# Reshaping a minibinder against ribosomal protein uL18

The starting design is a 75-residue helical minibinder that lays its first helix across the β-sheet of its target, the bacterial large ribosomal subunit protein uL18. Structures and changes in binding are all computed, and none has been checked by experiment.

Target sequence: MDKNKIKQAKRIRRRGRVRARVSGTASCPRLSVFRSNRGFYVQIINDETGKTIVSASAGEVKITGKKTVVSLELGKLMARKATAKGVGRVVFDRNGYKYHGRVKAFAQGVRAGGLEF

Starting binder: EELFLGFSPPQQRDLYRFVAYETGASFEDVLAAFASPAGEEALRRVRERFSPDSENPPDPREVVEALAREYRRLQ

In silico complex, binder last:
Amino acid sequence: MDKNKIKQAKRIRRRGRVRARVSGTASCPRLSVFRSNRGFYVQIINDETGKTIVSASAGEVKITGKKTVVSLELGKLMARKATAKGVGRVVFDRNGYKYHGRVKAFAQGVRAGGLEF
Amino acid sequence: EELFLGFSPPQQRDLYRFVAYETGASFEDVLAAFASPAGEEALRRVRERFSPDSENPPDPREVVEALAREYRRLQ
Repeated sequence: MDKNKIKQAKRIRRRGRVRARVSGTASCPRLSVFRSNRGFYVQIINDETGKTIVSASAGEVKITGKKTVVSLELGKLMARKATAKGVGRVVFDRNGYKYHGRVKAFAQGVRAGGLEF
Repeated sequence: EELFLGFSPPQQRDLYRFVAYETGASFEDVLAAFASPAGEEALRRVRERFSPDSENPPDPREVVEALAREYRRLQ
């Protein structure tokens, strides 16, 4: 048993799991989020082609208010855009962000808008 | 391991997908452009434009806009 190969495989697997890309398809594309202190930017990606099907940002939400309220409405907006393109199911890619705060509110909005994941 | 304006390499690749979407290019073309020597210089200019030690990390939309502008210049 090669301890160095096992140790390196564990590091790669651990890094891969943290950074492993949830992969999307045409029928079940990947919903990816970017969050900053000032922004929230999202896209739905067909990883088979590398194409973004739809995208949206918090700036497109016309209401003002708490960031979580805006994120909830962004989720509903994204679901509407996805449905218009024939997307009913996605794989949610948190991009390493914790499922909390704005990310959670966004996901709740997406589900409330009718996307399954 | 190395971050681009606080984005991990997978996150940076998703920013490139935004660039492809915004410019009408393929994702592979955007990847290749930013991997070139001229593209590395373009990424350096974007990095310098957005202060790395700011307590307010850059808005992802602004980064995508800057990257899209650089991609168009590389064409």

Binder F7, Q11, L15 and P60 gather around target F34. Binder D14 forms salt bridges with target R21 and R30 and hydrogen bonds with S32 and Q43. Further along helix 1, binder F18 spreads over the sheet, while helix 4 rests against target Y41.

Each step edits the binder and is compared with the reference, the best design up to that point.

## Helix 1 on the target's sheet

Consider L15N/D59P as the first step. L15 packs against target F34, and D59, in a loop, grazes target S36 and G39. Predicted binding stays about the same. Neither new residue keeps a steady contact, and the binder sits differently, so the result says little about either position in the original pose. The edits are set aside.

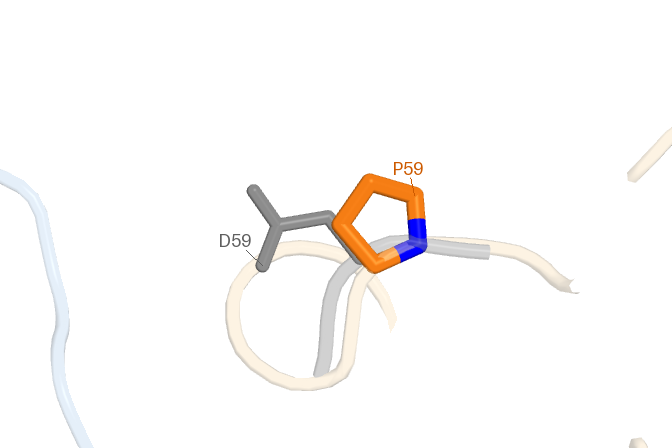
D59P, with the old binder laid onto the new pose, the old side chain gray and the new one orange; target residues, blue in close-ups, are too distant to appear. In every panel, a dashed line is a polar contact in that particular model; a bond that most other predictions lack is treated as absent in the text.

Next comes R17H, at an arginine that lies on target I45, near the like charge of target R30. Relative to the reference, computed binding persists essentially unchanged. Histidine packs on target I45 and G50 and hydrogen bonds to the G50 backbone, apparently an even trade. The starting design remains the reference.

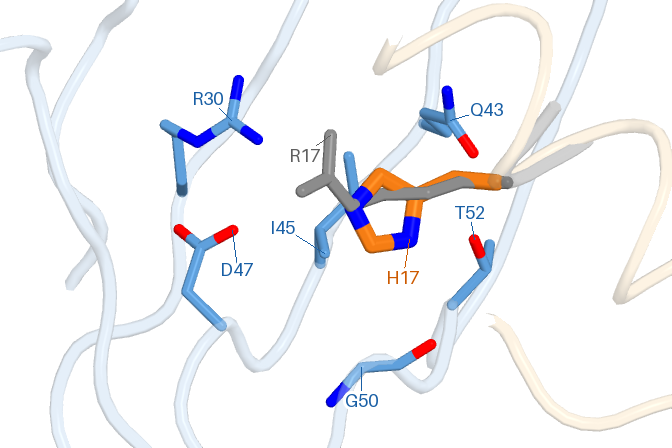
R17H among target R30, I45, D47 and G50.

Step 3 is F7Y/L15M/F18M/Y21H. F7 and L15 touch target F34; F18 covers target F34, Y41, V42, Q43 and S55; and Y21 rests on target T52. Scoring suggests far better binding. Y7 and M15 stay on F34, M18 lies against Y41, Q43, T52 and S55, and H21 adds a hydrogen bond to the T52 backbone. Elsewhere, binder P58 gains a backbone hydrogen bond to target S36. Smaller side chains at 18 and 21 may let the binder settle more snugly, though no edit can be credited alone. All four carry forward.

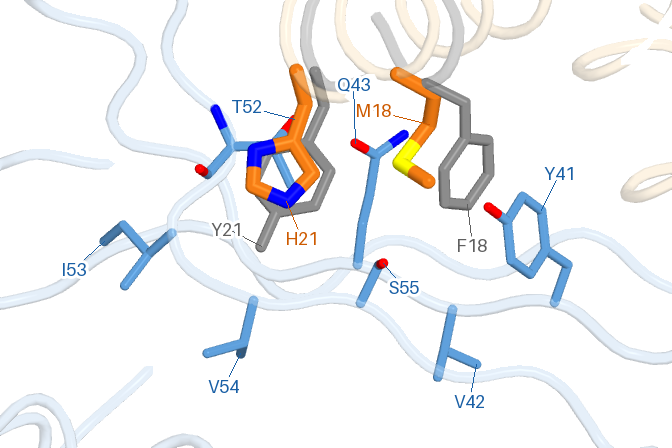
F18M/Y21H beside target Y41, Q43, T52 and S55.

## Helix 4, the loops and the middle of helix 1

The binder's P60 sits against target F34, G39 and Y41, R61 skims target Y41 and S57, E1 grazes target I12, and E55 has no steady partner. E1A/E55R/P60D/R61L is predicted to weaken binding greatly, and no reliable pose emerges. Pushing a charged aspartate against aromatic rings is a plausible cause among several. The reference stands.

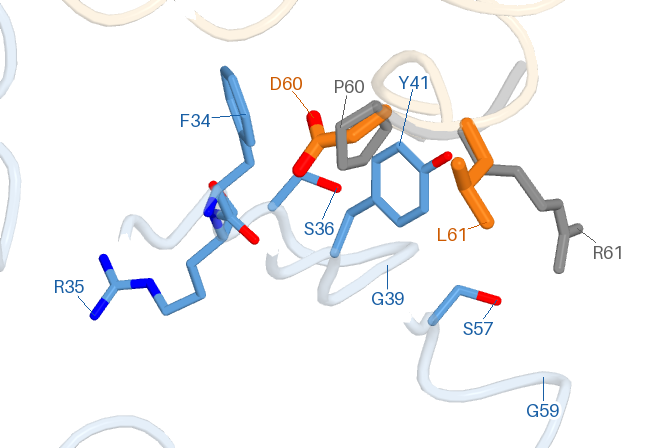
P60D/R61L laid onto the earlier pose, near target F34, G39 and Y41.

R17T/P60L changes that proline again, along with the arginine lying on target I45 and G50. From what the model says, the pair likely diminishes binding sharply. The binder has no dependable placement, and the edits are dropped. Both replacements of P60 have now accompanied large losses, hinting that its compact, rigid ring matters, although neither is tested alone.

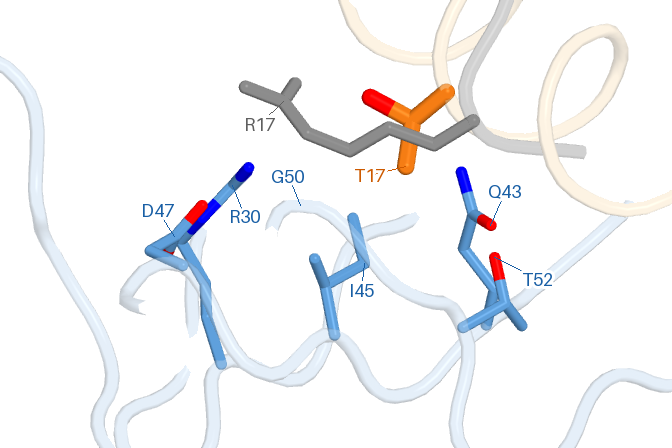
R17T near target R30, I45 and G50.

Consider E1R/P57Q, which changes the terminal residue brushing target I12 and a loop proline packed against target S36. It tends to leave predicted binding alone. R1 finds no lasting partner, and Q57 only skims target residues 35 to 38. Both positions seem peripheral, and the reference is kept.

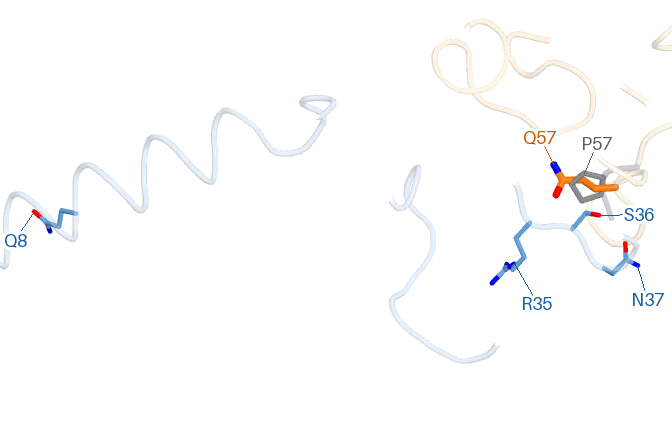
P57Q alongside target R35, S36 and N37.

Step 7 is G6A/D14N. G6 has no steady contact, whereas D14 pairs with target R30, hydrogen bonds to S32 and Q43, and packs on F34 and I45. Modelled binding deteriorates severely, with no trustworthy pose. Asparagine has aspartate's shape without its charge, so losing the salt bridge is the natural suspect, though alanine could also strain the loop. Neither edit is kept.

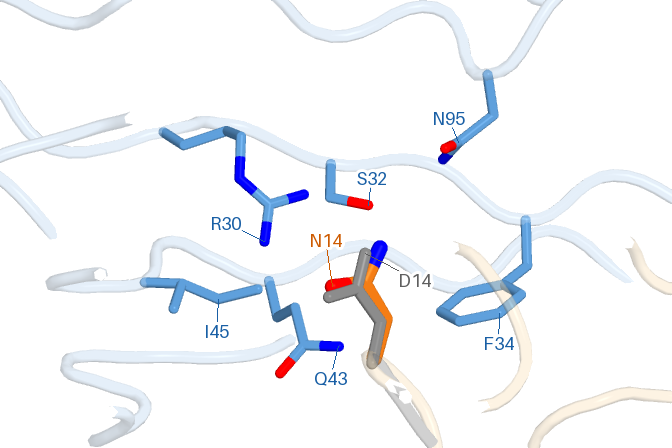
D14N laid onto the earlier pose, among target R30, S32, F34 and Q43.

## Position 17 and the approach to helix 4

R17K/N56S alters the arginine on target I45 and G50 and a loop asparagine that hydrogen bonds to target N37. Scoring points to better binding. K17 keeps the packing and, though still near target R30, forms a salt bridge with target D47. S56 bonds to the N37 backbone. The new charge pair probably contributes, and this variant becomes the reference.

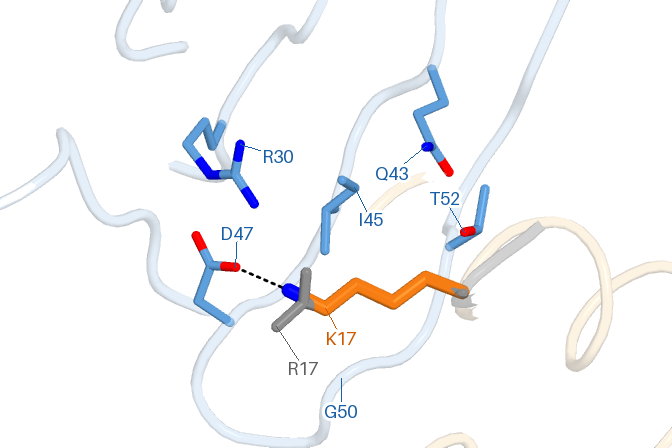
R17K with target R30, I45, D47 and G50.

K17H/S56E revisits both sites, where lysine pairs with target D47 and serine bonds to target N37. It is expected to weaken binding. H17 bonds to the target G50 backbone but lacks the salt bridge, while E56 still bonds to N37. The missing charge pair is the likelier cost, and the reference holds.

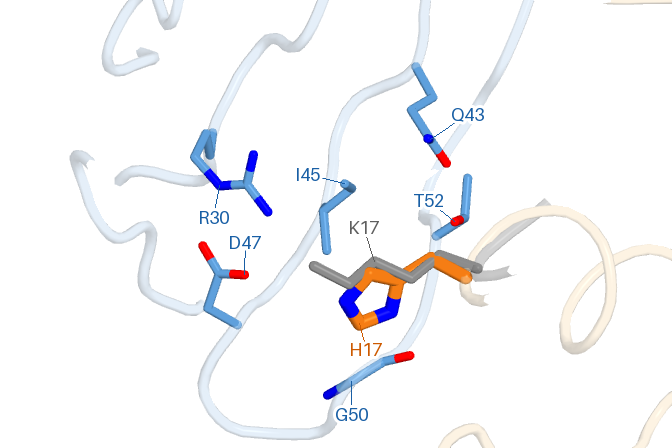
K17H facing target I45, D47 and G50.

In K17M/M18F/D59S, the outgoing lysine pairs with target D47, the methionine lies on target Y41, Q43, T52 and S55, and the aspartate touches target R38. By the model's account, binding likely falls steeply, and the pose is uncertain. Two charges disappear as a bulky ring returns, so the cause cannot be assigned. The edits are discarded.

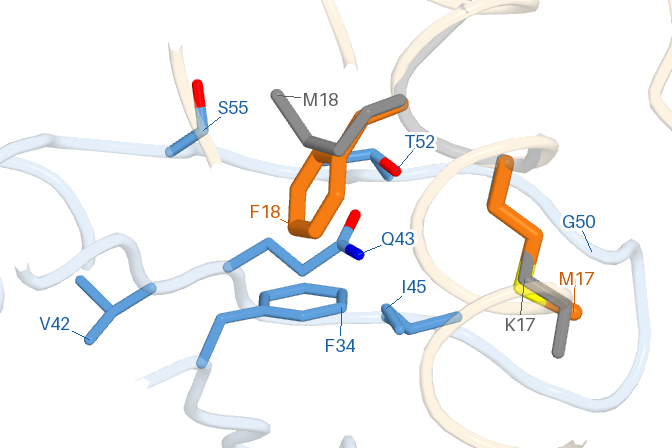
M18F/K17M laid onto the earlier pose, over target F34, Q43, I45 and T52.

Now consider Y7W/P10W/E22L/D59Q. Y7 touches target F34, P10 packs on target R21 and bonds to it through the backbone, E22 brushes target Y41, and D59 meets target R38. Predicted binding becomes far worse, with no convincing arrangement of the chains. Two tryptophans may be too bulky here, but the other edits could matter as well. None carries forward.

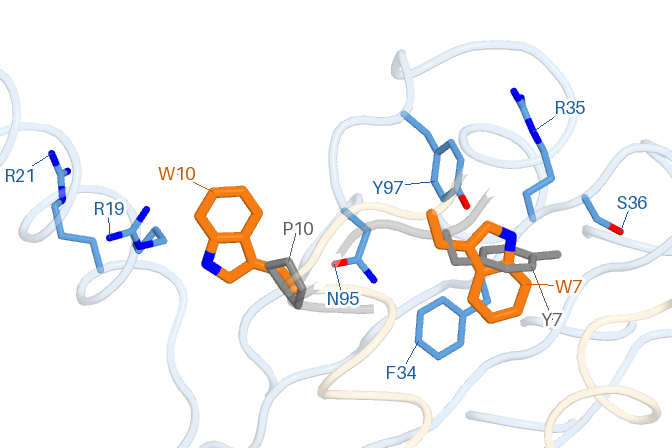
P10W/Y7W near target R21, F34, N95 and Y97.

Step 12 makes K17H alone, replacing the partner of target D47. Relative to the reference, computed binding declines. Histidine again packs on target I45 and G50 and bonds to the G50 backbone, which apparently does not repay the lost salt bridge. Matching arginine in step 2 thus does not mean matching lysine, which stays for now.

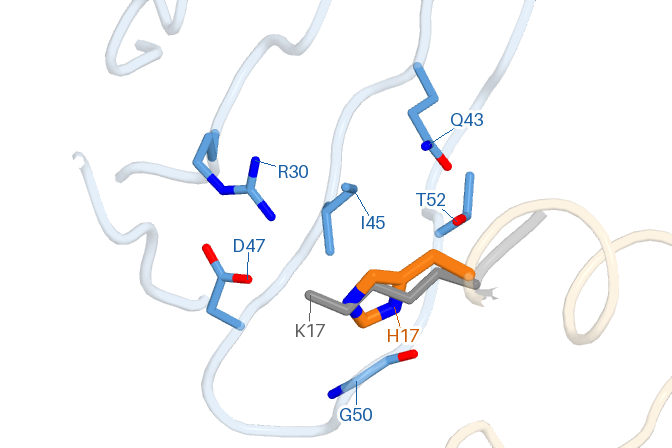
K17H beside target R30, D47 and G50.

K17H/S56E/E62D changes the partners of target D47 and N37, plus a helix 4 glutamate with no steady contact. Scoring suggests better binding. H17 and E56 behave as in step 9, but D62 forms a salt bridge with target R38. Binder D59 now also pairs with R38 and hydrogen bonds to target S36. Only E62D separates this variant from step 9, so it earns the credit: the shorter side chain seems to position its charge better for R38. All three edits enter the reference.

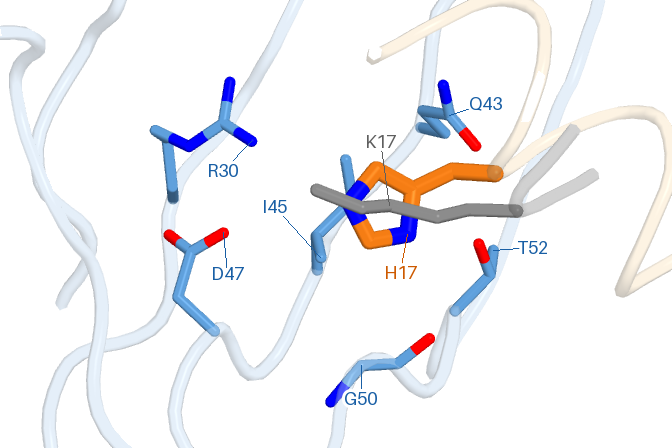
K17H with target I45, G50 and T52.

## Target F34 and the surrounding rim

M15L exchanges a methionine on target F34 for the leucine originally there, and is predicted to strengthen binding. L15 packs on the same ring, so the contacts do not explain the gain. Leucine's lower flexibility may suit this pose. The edit joins the reference.

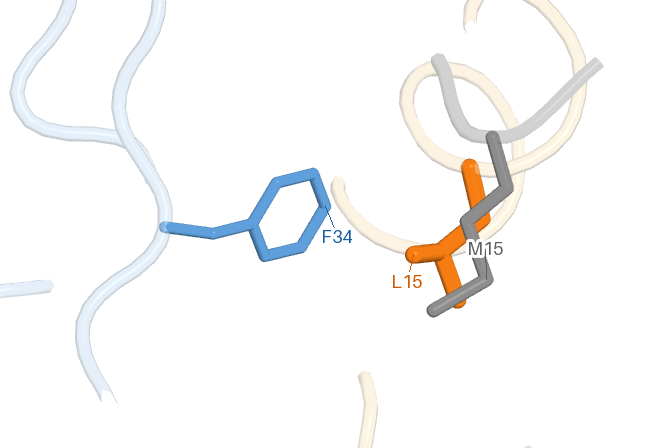
M15L against target F34.

L15V/M18Y/R61F replaces residues lying on target F34, on F34 and Q43, and on Y41, respectively. The model indicates that binding likely drops a great deal, and it cannot place the binder with confidence. Valine is shorter than leucine and less suited to a helix, while tyrosine may crowd the sheet. These remain guesses, and the reference is unchanged.

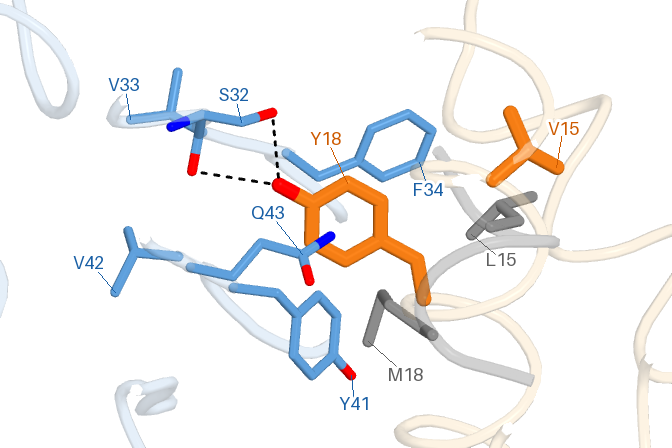
M18Y/L15V near target F34, Y41 and Q43.

Consider L15M/E56R/D62V, where leucine touches target F34, E56 bonds to target N37 and D62 pairs with target R38. Predicted binding worsens greatly. M15 still reaches F34, but R56 only brushes N37, V62 has no steady partner, and binder D59 loses its hold on target S36 and R38. Stripping negative charge from beside R38 probably compounds the cost of methionine at 15. The variant is dropped.

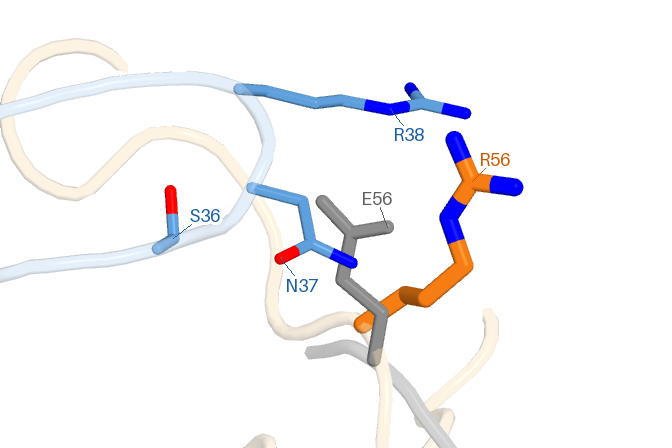
E56R next to target S36, N37 and R38.

Step 17, H17M/H21R, replaces the histidine bonded to the target G50 backbone and the one resting on target T52. Modelled binding deteriorates markedly. M17 keeps the packing without the hydrogen bond, and R21 of the binder scarcely reaches T52. The pose shifts, and binder Q11 and D14 lose hydrogen bonds to target N95 and Q43. Changes at this end seem to unseat the rest of helix 1, so both histidines stay.

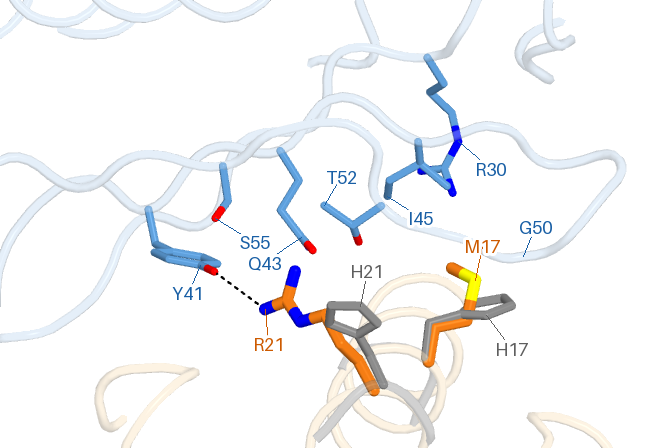
H17M/H21R, with the old binder laid onto the new pose, near target I45, G50 and T52.

Next is R13Q/L15V/E56L/D59N. R13 sits near the like charge of target R21, L15 touches target F34, E56 bonds to target N37, and D59 engages target S36, R38 and Y41. Scoring suggests much poorer binding, with no well-defined pose. Any relief from repulsion may be outweighed by removing the loop's acids or shortening residue 15. The edits are not retained.

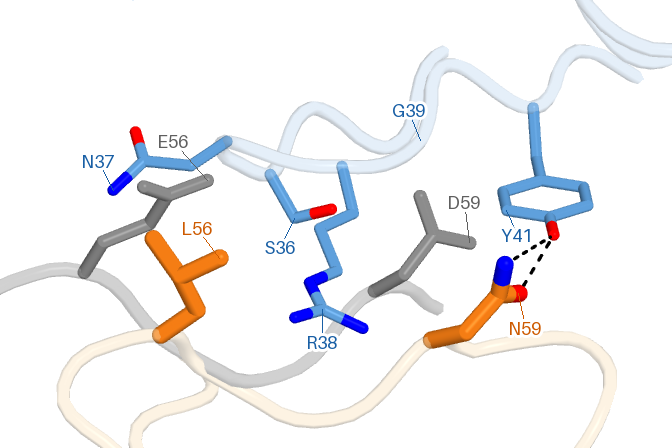
D59N/E56L beside target S36, N37, R38 and Y41.

Binder Q11 lies on target F34 and bonds to the target N95 backbone, while M18 covers target F34 and Q43. Q11M/M18K is expected to weaken binding drastically, and its placement is unresolved. Methionine cannot make glutamine's hydrogen bond, and lysine brings charge into a packed site; either could be responsible. The reference stays.

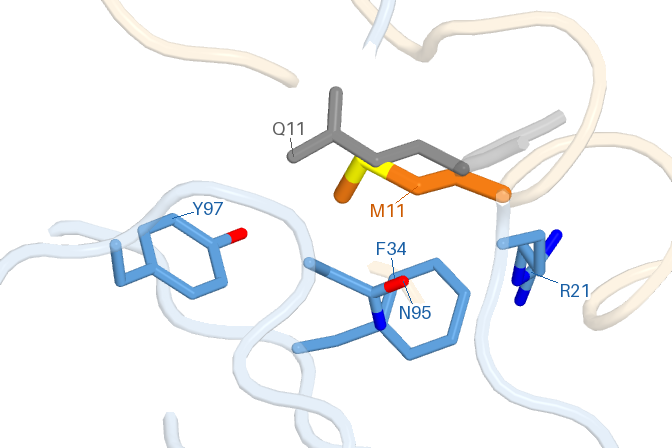
Q11M among target R21, F34, N95 and Y97.

## The resulting interface

The best design comes from step 14 and carries F7Y/R17H/F18M/Y21H/N56E/E62D relative to the start. It has a confidently modelled interface and far better predicted binding.

Final binder: EELFLGYSPPQQRDLYHMVAHETGASFEDVLAAFASPAGEEALRRVRERFSPDSEEPPDPRDVVEALAREYRRLQ

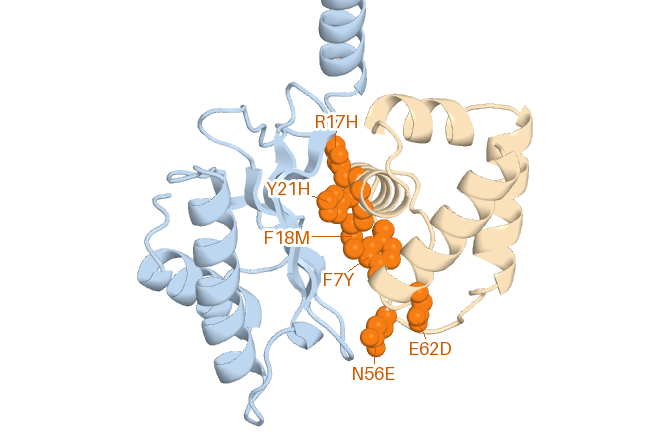
The final complex, with the target pale blue, the binder pale orange and side chains that differ from the start as orange spheres.

The predictions favor close packing around target F34 and Y41: leucine over methionine at binder position 15, an aromatic at 7, methionine at 18 and proline at 60. They also favor an aspartate at 14 facing target R21 and R30, and a glutamine at 11 bonding to the target N95 backbone. Apart from position 15, these preferences rest on grouped edits.

At the far end of helix 1, they favor compact histidine at 21 on target T52, and a residue at 17 that both packs on target I45 and makes a polar contact. Histidine serves there, although lysine, which reaches target D47, does better in direct comparison and is untested alongside D62. Around target S36, N37 and R38, the predictions favor a hydrogen-bonding residue at 56 and aspartates at 59 and, most clearly, 62.

They generally disfavor removing those acids, placing charge at the packed positions 18 and 60, or adding bulk at 7, 10 and 18.